# Notebook: an antibody Fv against a DUF732 protein from Mycobacteroides abscessus

## The surface under the binder

The target is a DUF732 domain-containing protein; the stretch modelled may be only one domain of it. The covered surface is two helical stretches joined by a short loop, Gly60-Tyr61-Gly62. The structures and the binding outcomes described here all come from a structure prediction model, not from measurement.

Target sequence: MIRSITAAVVLALAFSPKAFADALDDQFVEHLRSVGIKVADSHMLVGNTAKTVCQMSQMGYGRAILVGAVQQDYPEYSDQTAGRFVSVAINNYCPS

Starting binder, VH then VL: VH: EVQLVESGGGLVQPGGSLRLSCAASGLTVSSSLMSWVRQAPGKGLEWVSVFGFLGRTRNADSVKGRFTISRDNSKNTLYLQMNSLRAEDTAVYYCARLDIDSGRPVWGQGTTVTVSS VL: DIQMTQSPSSLSASVGDRVTITCRASQSTANLLNWYQQKPGKAPKLLIYAADNLDSGVPSRFSGSGSGTDFTLTISSLQPEDFAIYYCQELRILSLRFTFGPGTKVDIK

Computed backbone of the complex, before any changes:
């Protein structure tokens, strides 16, 4: 199921890099909402925060810093919500 | 051992230009949060420019439009191009990695820029 | 508009004194707040990161506390080598703003 959905999204967006990036941000926002995280910001801006979290994780930043970065952009997020955001961001944007 | 070594400072006239270099060893510039920080004589620390995440850069308002941060990954070197220099740009300029979570922030020794007639 | 203030701007203290320095940000920092020590002619040295984490090799007499907009650096028993200028710094990650406070000078009484 998950592999099929990912493959279908990739194939459907082969037209342009921008359309592919937009779909990843839309997919990310849907994932956030499915775990109970409210998303009021534009999908591109939320995606940019998540991509930043992924790069910071790959650079070796620890969870406290990643959670803080999310909460600077979304101060309404609790520690728990921001932590869940971090986990979903890594899952959706970091290469395996 | 991790090191940052700045160079390119000196005496320059107002309106002039200077390029600072920061050679890194023991760390990779392209995978680090890199910055320039300055300190004018007898004054506090002032961040100047950051080479941040996703290829983004940011300058402090005091140098906006005049300074440009860049890097050359093949040389593992960070740069600061300083144009339209003013007397208030006189300072010691430090290259720094702002990677604080590892417990290993790195500062160079500084290079002195003096802007005077 | 991120503004950082520090209090006091300077203080005089004796060896053995407890020293407290405060830092205030104009907006919530989400605890991404560092403390640095700087001695004359030297590069700054990190003491505390992310509000309350002691950097490796920093003496345990240094501690950080606070959250949100208000932060404190404490030196529990001042030593001769602690006479320096202390700076707080906020790291705003996505906006790439890394603002220093104005500094607090700790002098010999």
């Amino acid at each position: 199921m998950i592999r099929s959905i990912t493959a279908a999204v990739v194939l459907a967006l082969a037209f342009s890099p921008k359309a592919f990036a937009d779909a990843l941000d839309d997919q990310f926002v849907e994932h956030l909402r499915s775990v109970g995280i409210k998303v009021a910001d534009s999908h591109m801006l939320v995606g940019n925060t998540a991509k930043t979290v992924c790069q910071m994780s790959q650079m070796g930043y620890g969870r406290a810093i990643l959670v803080g970065a999310v909460q600077q952009d979304y101060p309404e997020y609790s520690d728990q919500t921001a932590g869940r955001f971090v986990s979903v961001a890594i899952n959706n944007y970091c290469p395996s | 051992e991790v090191q940052l070594v700045e160079s390119g400072g000196g005496l320059v006239q107002p309106g002039g230009s200077l390029r600072l270099s920061c050679a890194a060893s023991g760390l990779t510039v392209s995978s680090s949060l890199m910055s320039w920080v300055r300190q004018a004589p007898g004054k506090g620390l002032e961040w100047v420019s950051v080479f941040g995440f996703l290829g983004r850069t940011r300058n402090a308002d005091s140098v906006k439009g005049r300074f440009t941060i860049s890097r050359d990954n093949s040389k593992n070197t960070l740069y600061l191009q300083m144009n339209s220099l003013r007397a208030e740009d006189t300072a010691v300029y430090y290259c720094a990695r702002l990677d604080i979570d590892s417990g290993r922030p790195v500062w160079g020794q500084g290079t002195t820029v003096t802007v005077s007639s | 508009d991120i503004q950082m203030t520090q209090s006091p701007s300077s203080l005089s203290a004796s060896v053995g004194d407890r020293v407290t320095i405060t830092c205030r940000a104009s907006q919530s920092t989400a605890n991404l707040l560092n403390w640095y020590q700087q001695k004359p002619g030297k590069a700054p040295k990190l003491l505390i990161y992310a509000a309350d984490n002691l950097d490796s090799g920093v003496p345990s007499r240094f501690s950080g506390s606070g959250s949100g907009t208000d932060f404190t650096l404490t030196i529990s028993s001042l030593q001769p080598e602690d006479f320096a200028i202390y700076y707080c710094q906020e790291l705003r990650i996505l906006s790439l703003r890394f603002t220093f406070g104005p500094g607090t000078k700790v002098d010999i009484k």

Numbering runs sequentially along each chain. Binder residues carry VH or VL; residues without a chain label belong to the target.

In the starting model, VH Phe53 lies over Thr52, Gln55, Met56 and Met59, with VH Leu54 beside it on Lys51 and Gln55. VH Asp101 meets Tyr61 and Ile65. The light chain covers the second helix: VL Ala30 and VL Leu32 sit on Gly68, VL Ile93 reaches Met56 and Ala69, and several VL residues hydrogen-bond to Gln72.

## The Tyr61 loop and the Gln72 end

The first candidate carries VH S31N + L54G + I100N. VH Ser31 only grazes Met59, VH Leu54 packs against Lys51 and Gln55 and makes a backbone hydrogen bond to Gln55, and VH Ile100 brushes Ile65. If these edits are applied, binding is predicted to stay flat, so the baseline stands. VH Asn100 now packs on Tyr61 and pairs backbone to backbone with Gly62, while VH Gly54 gives up the Gln55 contacts. Gains at the loop may offset losses on the helix.

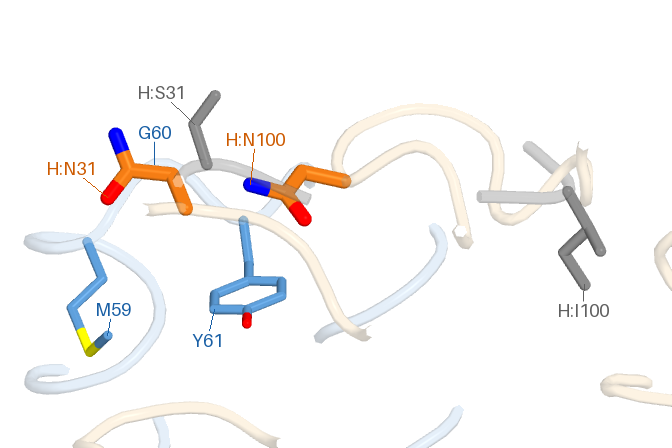
VH I100N and S31N near Met59, Gly60 and Tyr61, with the old side chains in gray, the new ones in orange and the target in blue. In every panel, a dashed line is a polar contact in that particular model; the description keeps to bonds found in a majority of the models.

The next candidate pairs VH I100N with VL N31K. VH Ile100 only brushes Ile65, and VL Asn31 has no steady target contact. This variant is predicted to bind more strongly than the running best, and it becomes the baseline. VH Asn100 hydrogen-bonds to Tyr61, packs on it and pairs with the Gly62 backbone; VL Lys31 still touches nothing steadily. A polar side chain probably suits this loop better than isoleucine, though the two edits are not separated.

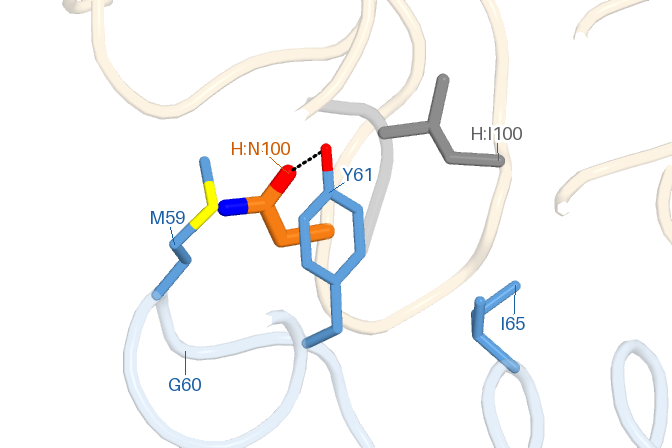
VH I100N, shown with Met59, Gly60, Tyr61 and Ile65.

Now VL L32V + L94P. In the baseline VL Leu32 packs on Gly68, and VL Leu94 on Thr52 and Ala69. Together the edits are predicted to diminish affinity severely, and the baseline stays. The model settles on no reliable placement, so there are no new contacts to read. Valine is smaller than leucine and proline is more rigid; either could contribute.

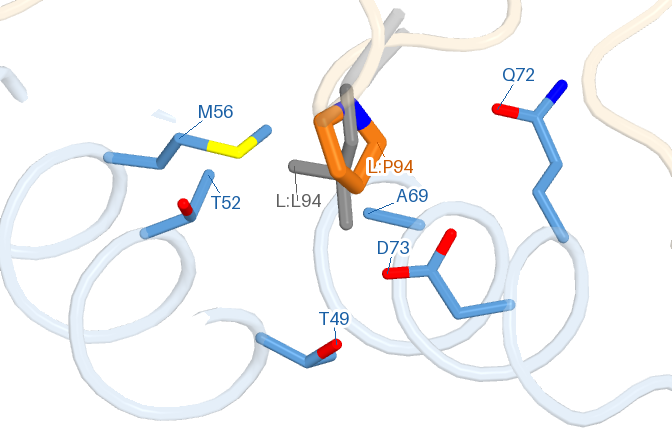
VL L94P, shown with Thr49, Thr52, Met56, Ala69, Gln72 and Asp73.

VL S28E + R92W follows. VL Ser28 grazes Gln72 and Pro75; VL Arg92 packs on Gln72, and its side chain hydrogen-bonds to that residue's backbone. If both edits are applied, binding is predicted to go down, and the baseline is kept. VL Trp92 still packs on Gln72 but the hydrogen bond is gone, and VL Glu28 merely skims Pro75. The lost bond is a likely part of the cost.

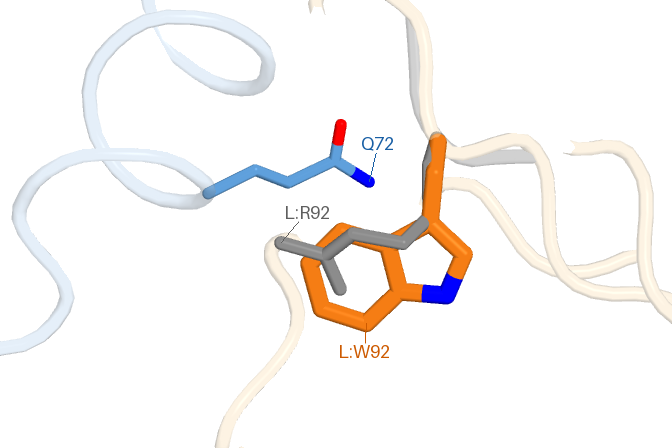
VL R92W, shown with Gln72.

## Heavy-chain loops over Met59 and Gln55

The candidate VH S31N + G103P edits two residues with only slight contacts, VH Ser31 at Met59 and VH Gly103 at Ile65. It is predicted to bind about as strongly as the running best, which remains in place. VH Asn31 now packs on Met59, and VH Leu54 regains its backbone hydrogen bond to Gln55. In exchange, VH Asn100 loses its hydrogen bonds to Tyr61 and Gly62. These shifts may simply cancel.

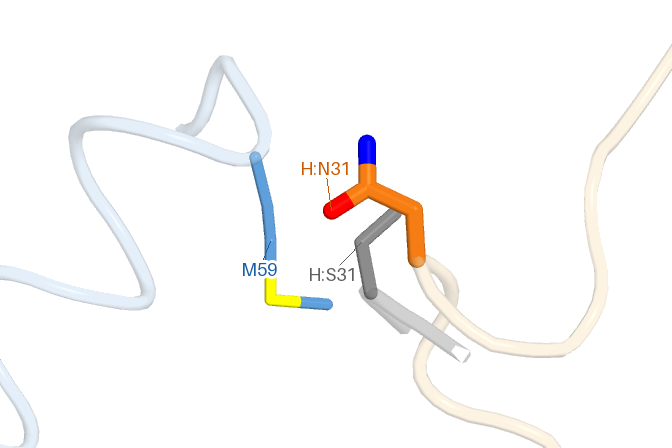
VH S31N, shown with Met59.

VH L54G + VL L91H touches both chains. VH Leu54 packs on Gln55, and VL Leu91 makes a backbone hydrogen bond to Gln72. The pair is predicted to diminish affinity, so the baseline holds. VH Gly54 has no steady contact, VL His91 keeps the backbone bond, and neighbouring VL Ile93 no longer packs on Ala69. That lost greasy contact may matter, but the pair does not show which edit is responsible.

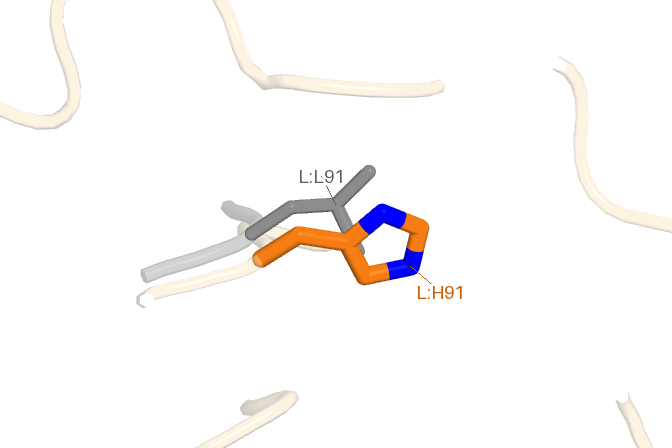
VL L91H, with no target residue close enough to be drawn.

Next comes VL L32F + R92I + I93G. VL Leu32 packs on Gly68; VL Arg92 packs on Gln72 and hydrogen-bonds to its backbone; VL Ile93 packs on Met56 and Ala69 and makes a backbone hydrogen bond to Gln72. If all three edits are applied, binding is predicted to drop sharply, and the baseline is unchanged. No dependable pose emerges. Glycine removes the VL Ile93 side chain and isoleucine cannot replace arginine's hydrogen bond, so both are plausible contributors.

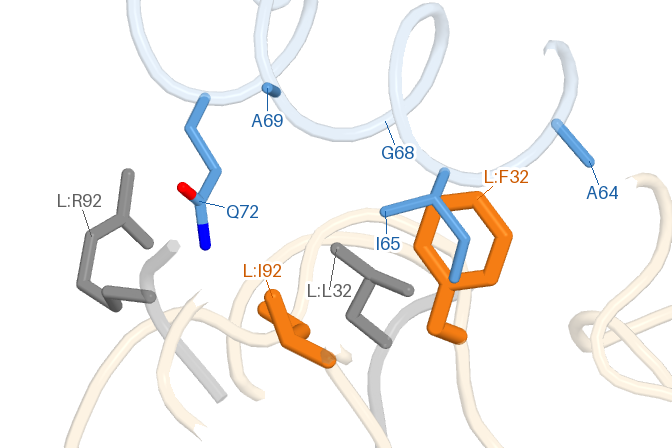
VL L32F and R92I, shown with Ala64, Ile65, Gly68, Ala69 and Gln72.

In VH L54Y + VL S28K, the residues replaced are VH Leu54, packed on Gln55, and VL Ser28, which skims Gln72 and Pro75. This variant is predicted to bind less strongly than the running best and is set aside. Yet VH Tyr54 still packs on Gln55 and VL Lys28 now packs on Pro75. The contacts do not explain the drop.

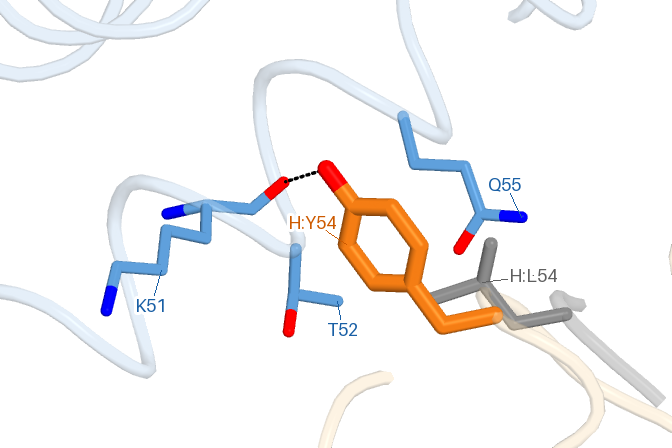
VH L54Y, shown with Lys51, Thr52 and Gln55.

The candidate VH S32K + D101N + VL L91G replaces VH Ser32, which brushes Tyr61; VH Asp101, which brushes Gly62 and Ile65; and VL Leu91, with its backbone hydrogen bond to Gln72. The edits are predicted to diminish affinity, and the baseline stays. The VH Asn101 side chain gains a hydrogen bond to the Gly60 backbone and packs on Tyr61, and VL Gly91 keeps its bond. However, VH Asn100 loses its packing and hydrogen bond at Tyr61, a plausible cost.

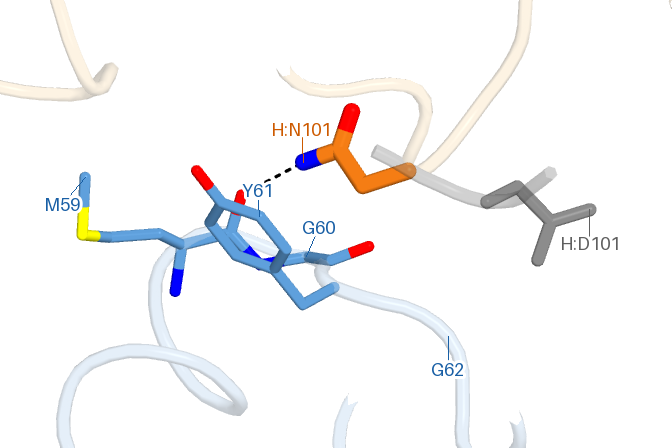
VH D101N, shown with Met59, Gly60, Tyr61 and Gly62.

VH S31N + L54G puts two of the first candidate's edits onto the current baseline, where VH Ser31 grazes Met59 and VH Leu54 packs on Gln55. If they are applied, binding is predicted to go up, and this candidate becomes the baseline. VH Asn31 only skims Met59 and Tyr61, VH Gly54 only skims Gln55, and VH Asn100 loses its side-chain hydrogen bond to Tyr61. The contacts look thinner, so they do not account for the gain.

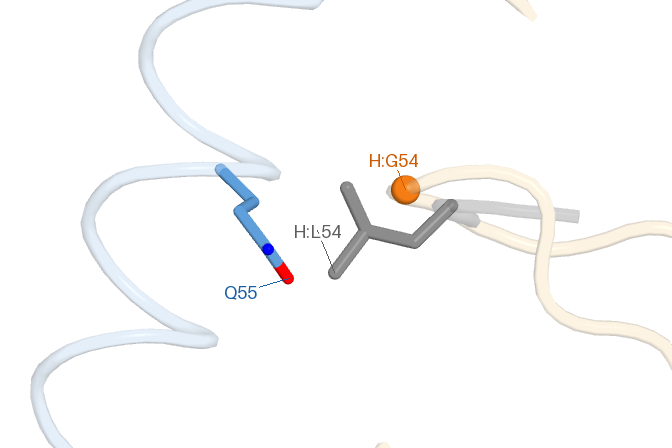
VH L54G, shown with Gln55.

## Fitting side chains around Tyr61

VH L33I + VL A30G tests two packed positions. VH Leu33 packs on Tyr61 and makes a backbone hydrogen bond to it; VL Ala30 packs on Gly68 and Gln71. The variant is predicted to bind about as strongly as the running best, which is retained. VH Ile33 keeps the packing but not the bond, and VL Gly30 just brushes Gln71 and Gln72. Isoleucine's similar size and greasiness may explain the tolerance at VH 33.

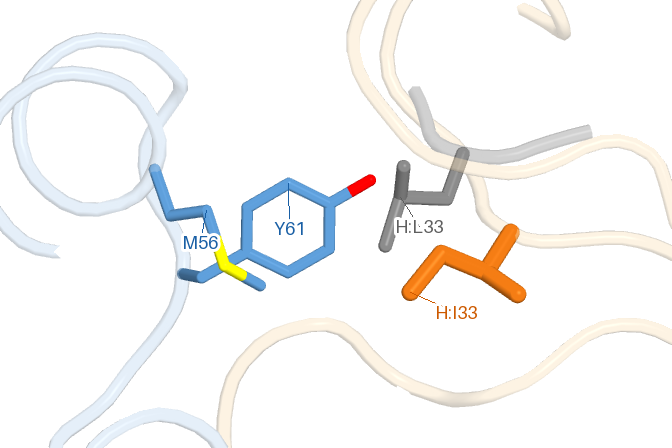
VH L33I, shown with Met56 and Tyr61.

Three VH edits come together in F53H + D101E + G103V. VH Phe53 packs on Thr52, Gln55 and Met56, while VH Asp101 skims Gly60 and Gly62 and VH Gly103 skims Ile65. The set is predicted to leave affinity intact, and the baseline does not change. VH His53 keeps Thr52 and Met56 but loses Gln55, VH Glu101 only brushes Ile65, and VH Val103 packs on Ile65. That new greasy contact may compensate for the smaller aromatic ring.

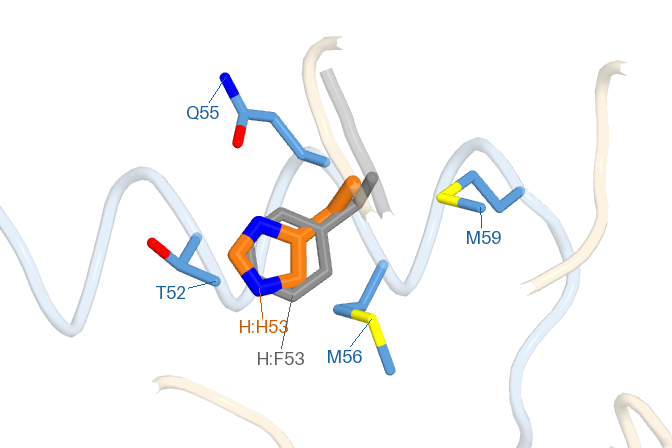
VH F53H, shown with Thr52, Gln55, Met56 and Met59.

VH L33F + N100D edits VH Leu33, with its packing and backbone bond at Tyr61, and VH Asn100, which packs on Gly60 and Tyr61, pairs with the Gly62 backbone and uses its side chain to hydrogen-bond to the Met59 backbone. If both are applied, binding is predicted to go down; the baseline remains. VH Phe33 adds Met56 and keeps Tyr61, but VH Asp100 loses the Met59 bond and Gly60. A charged acid may suit this spot less well than a neutral amide.

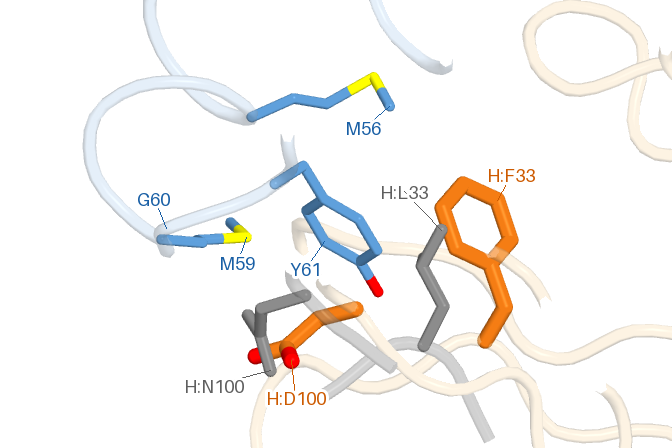
VH N100D and L33F, shown with Met56, Met59, Gly60 and Tyr61.

In VH S32H + D99N, VH Ser32 grazes Met59 and Tyr61, and VH Asp99 grazes Tyr61. This variant is predicted to bind less strongly than the running best, so it is not carried forward. VH Asn99 gains a backbone hydrogen bond to Tyr61, but VH Leu33 loses its own there and VH Asn100 loses its pairing with Gly62. The disturbed loop contacts may outweigh the gain.

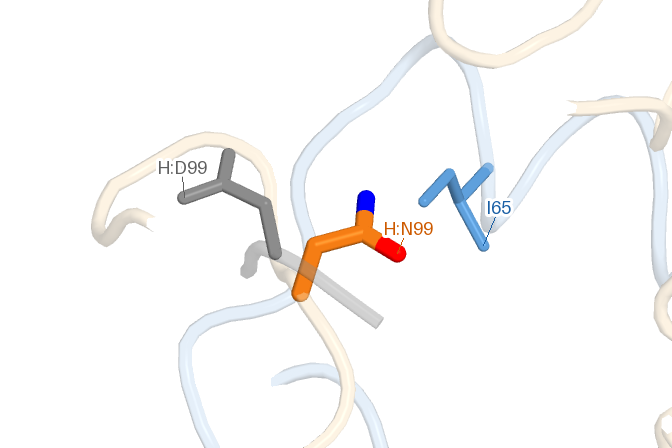
VH D99N, shown with Ile65.

## Greasy contacts across both helices

VH S30V + VL S28L + I93N replaces two lightly engaged serines, VH Ser30 at Met59 and VL Ser28 at Gln71, Gln72 and Pro75, plus VL Ile93, which packs on Met56 and Ala69 and makes a backbone hydrogen bond to Gln72. The edits are predicted to diminish affinity greatly, and the baseline stays. Again no trustworthy pose appears. Polar asparagine is a poor match for Met56 and Ala69, which probably contributes.

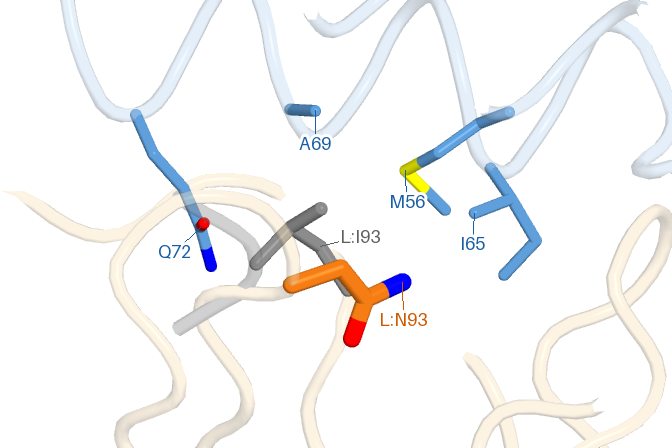
VL I93N laid onto the earlier design's pose, shown with Met56, Ile65, Ala69 and Gln72.

VH F53W + L98Y + VL L32M follows. VH Phe53 packs on Thr52, Gln55 and Met56, VH Leu98 makes a backbone hydrogen bond to Tyr61, and VL Leu32 packs on Gly68. If the three are applied, binding is predicted to go up, and this candidate becomes the baseline. VH Trp53 spans Thr52, Met56, Met59 and Tyr61, VL Met32 packs on Ile65, and VH Tyr98 has no steady contact. The VH Asp101 side chain also hydrogen-bonds to the Arg63 backbone. Tryptophan's larger aromatic surface is a likely help, though not isolated.

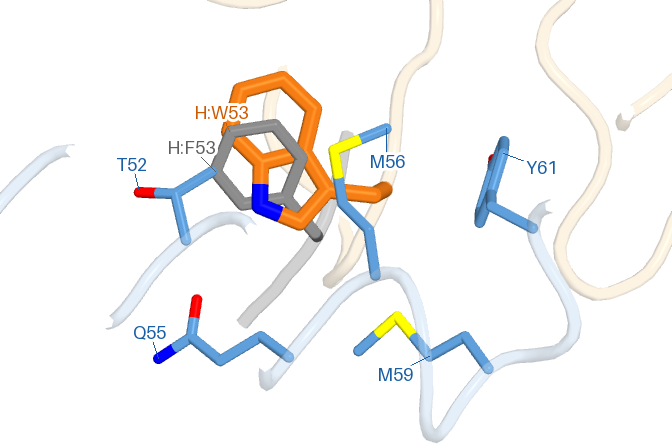
VH F53W, shown with Thr52, Gln55, Met56, Met59 and Tyr61.

VH S32H + VL A30R alters VH Ser32, which skims Tyr61, and VL Ala30, packed on Gly68 and Gln71. The variant is predicted to bind less strongly than the running best, which is kept. VH His32 still only skims Tyr61. VL Arg30 forms a salt bridge with Asp79 and keeps Gln71, but loses Gly68, and VL Ile93 loses Ile65. The added charge pairing apparently does not repay the lost packing.

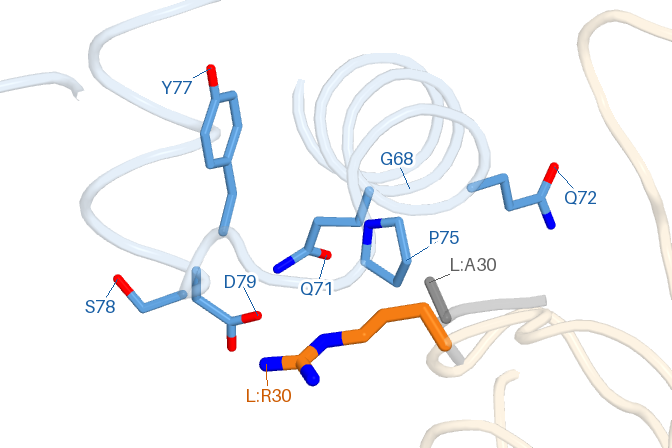
VL A30R, shown with Gly68, Gln71, Gln72, Pro75, Tyr77, Ser78 and Asp79.

VH G54W + VL M32N replaces VH Gly54, which grazes Met59, and VL Met32, packed on Ile65. Together they are predicted to diminish affinity drastically, and the baseline stands. VH Trp54 packs on Gln55 and Met59, but VL Asn32 only brushes Ala64, Ile65 and Gly68, and VH Asp101 loses its side-chain hydrogen bonds to the Arg63 and Ala64 backbones. Polar asparagine is probably a poor substitute for methionine beside Ile65.

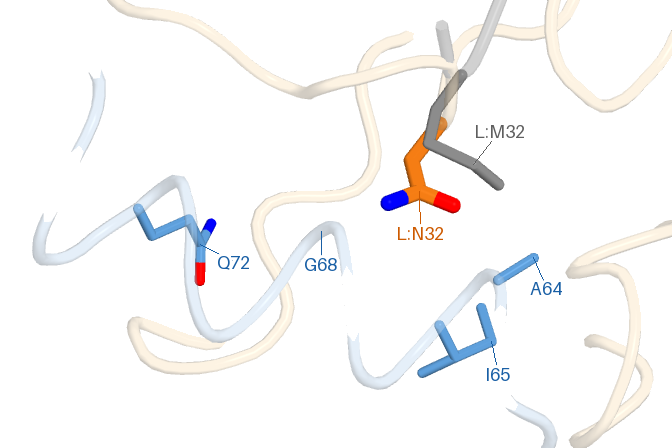
VL M32N, shown with Ala64, Ile65, Gly68 and Gln72.

## What this target wants from a binder

The overall best is the candidate that brought in VH F53W + L98Y + VL L32M, on top of VH S31N + L54G + I100N and VL N31K. It is predicted to bind far more strongly than the starting design.

Final binder, VH then VL: VH: EVQLVESGGGLVQPGGSLRLSCAASGLTVSNSLMSWVRQAPGKGLEWVSVFGWGGRTRNADSVKGRFTISRDNSKNTLYLQMNSLRAEDTAVYYCARYDNDSGRPVWGQGTTVTVSS VL: DIQMTQSPSSLSASVGDRVTITCRASQSTAKMLNWYQQKPGKAPKLLIYAADNLDSGVPSRFSGSGSGTDFTLTISSLQPEDFAIYYCQELRILSLRFTFGPGTKVDIK

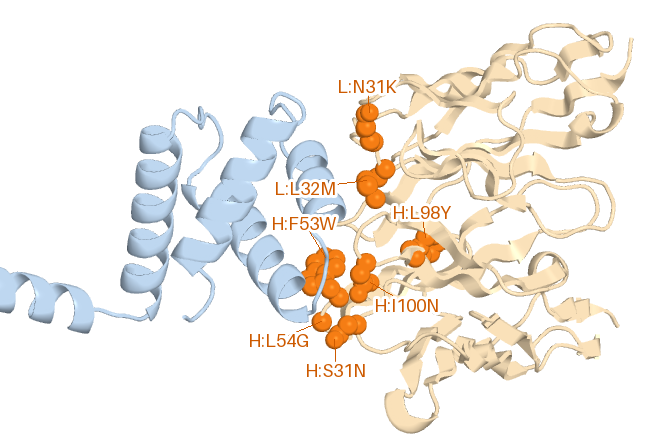
The whole final complex, with the target in pale blue, the binder in pale orange and the side chains changed from the start as orange spheres.

The predictions favor a broad aromatic at VH 53, over Thr52, Met56 and Met59: tryptophan arrives with a gain, and histidine is tolerated. At VH 100, by Tyr61 and Gly62, they favor neutral, polar asparagine; aspartate comes with a loss. VH 33 wants a greasy side chain, with leucine or isoleucine acceptable. VH 54 does well as glycine, while tyrosine and tryptophan both appear in weaker candidates. VH 32 is best left as serine, since lysine and histidine coincide only with losses.

On the light chain, VL 32 favors flexible, greasy leucine or methionine; valine, phenylalanine and asparagine all sit in sharply weaker candidates. VL 93 should stay isoleucine, against Met56 and Ala69, and VL 92 should stay arginine, near Gln72. VL 30 favors something small, and VL 28 is safest as serine. Proline at VL 94 and changes to VL Leu91 are best avoided. Because nearly all these edits were modelled in groups, each preference is a lead, not a proven single effect.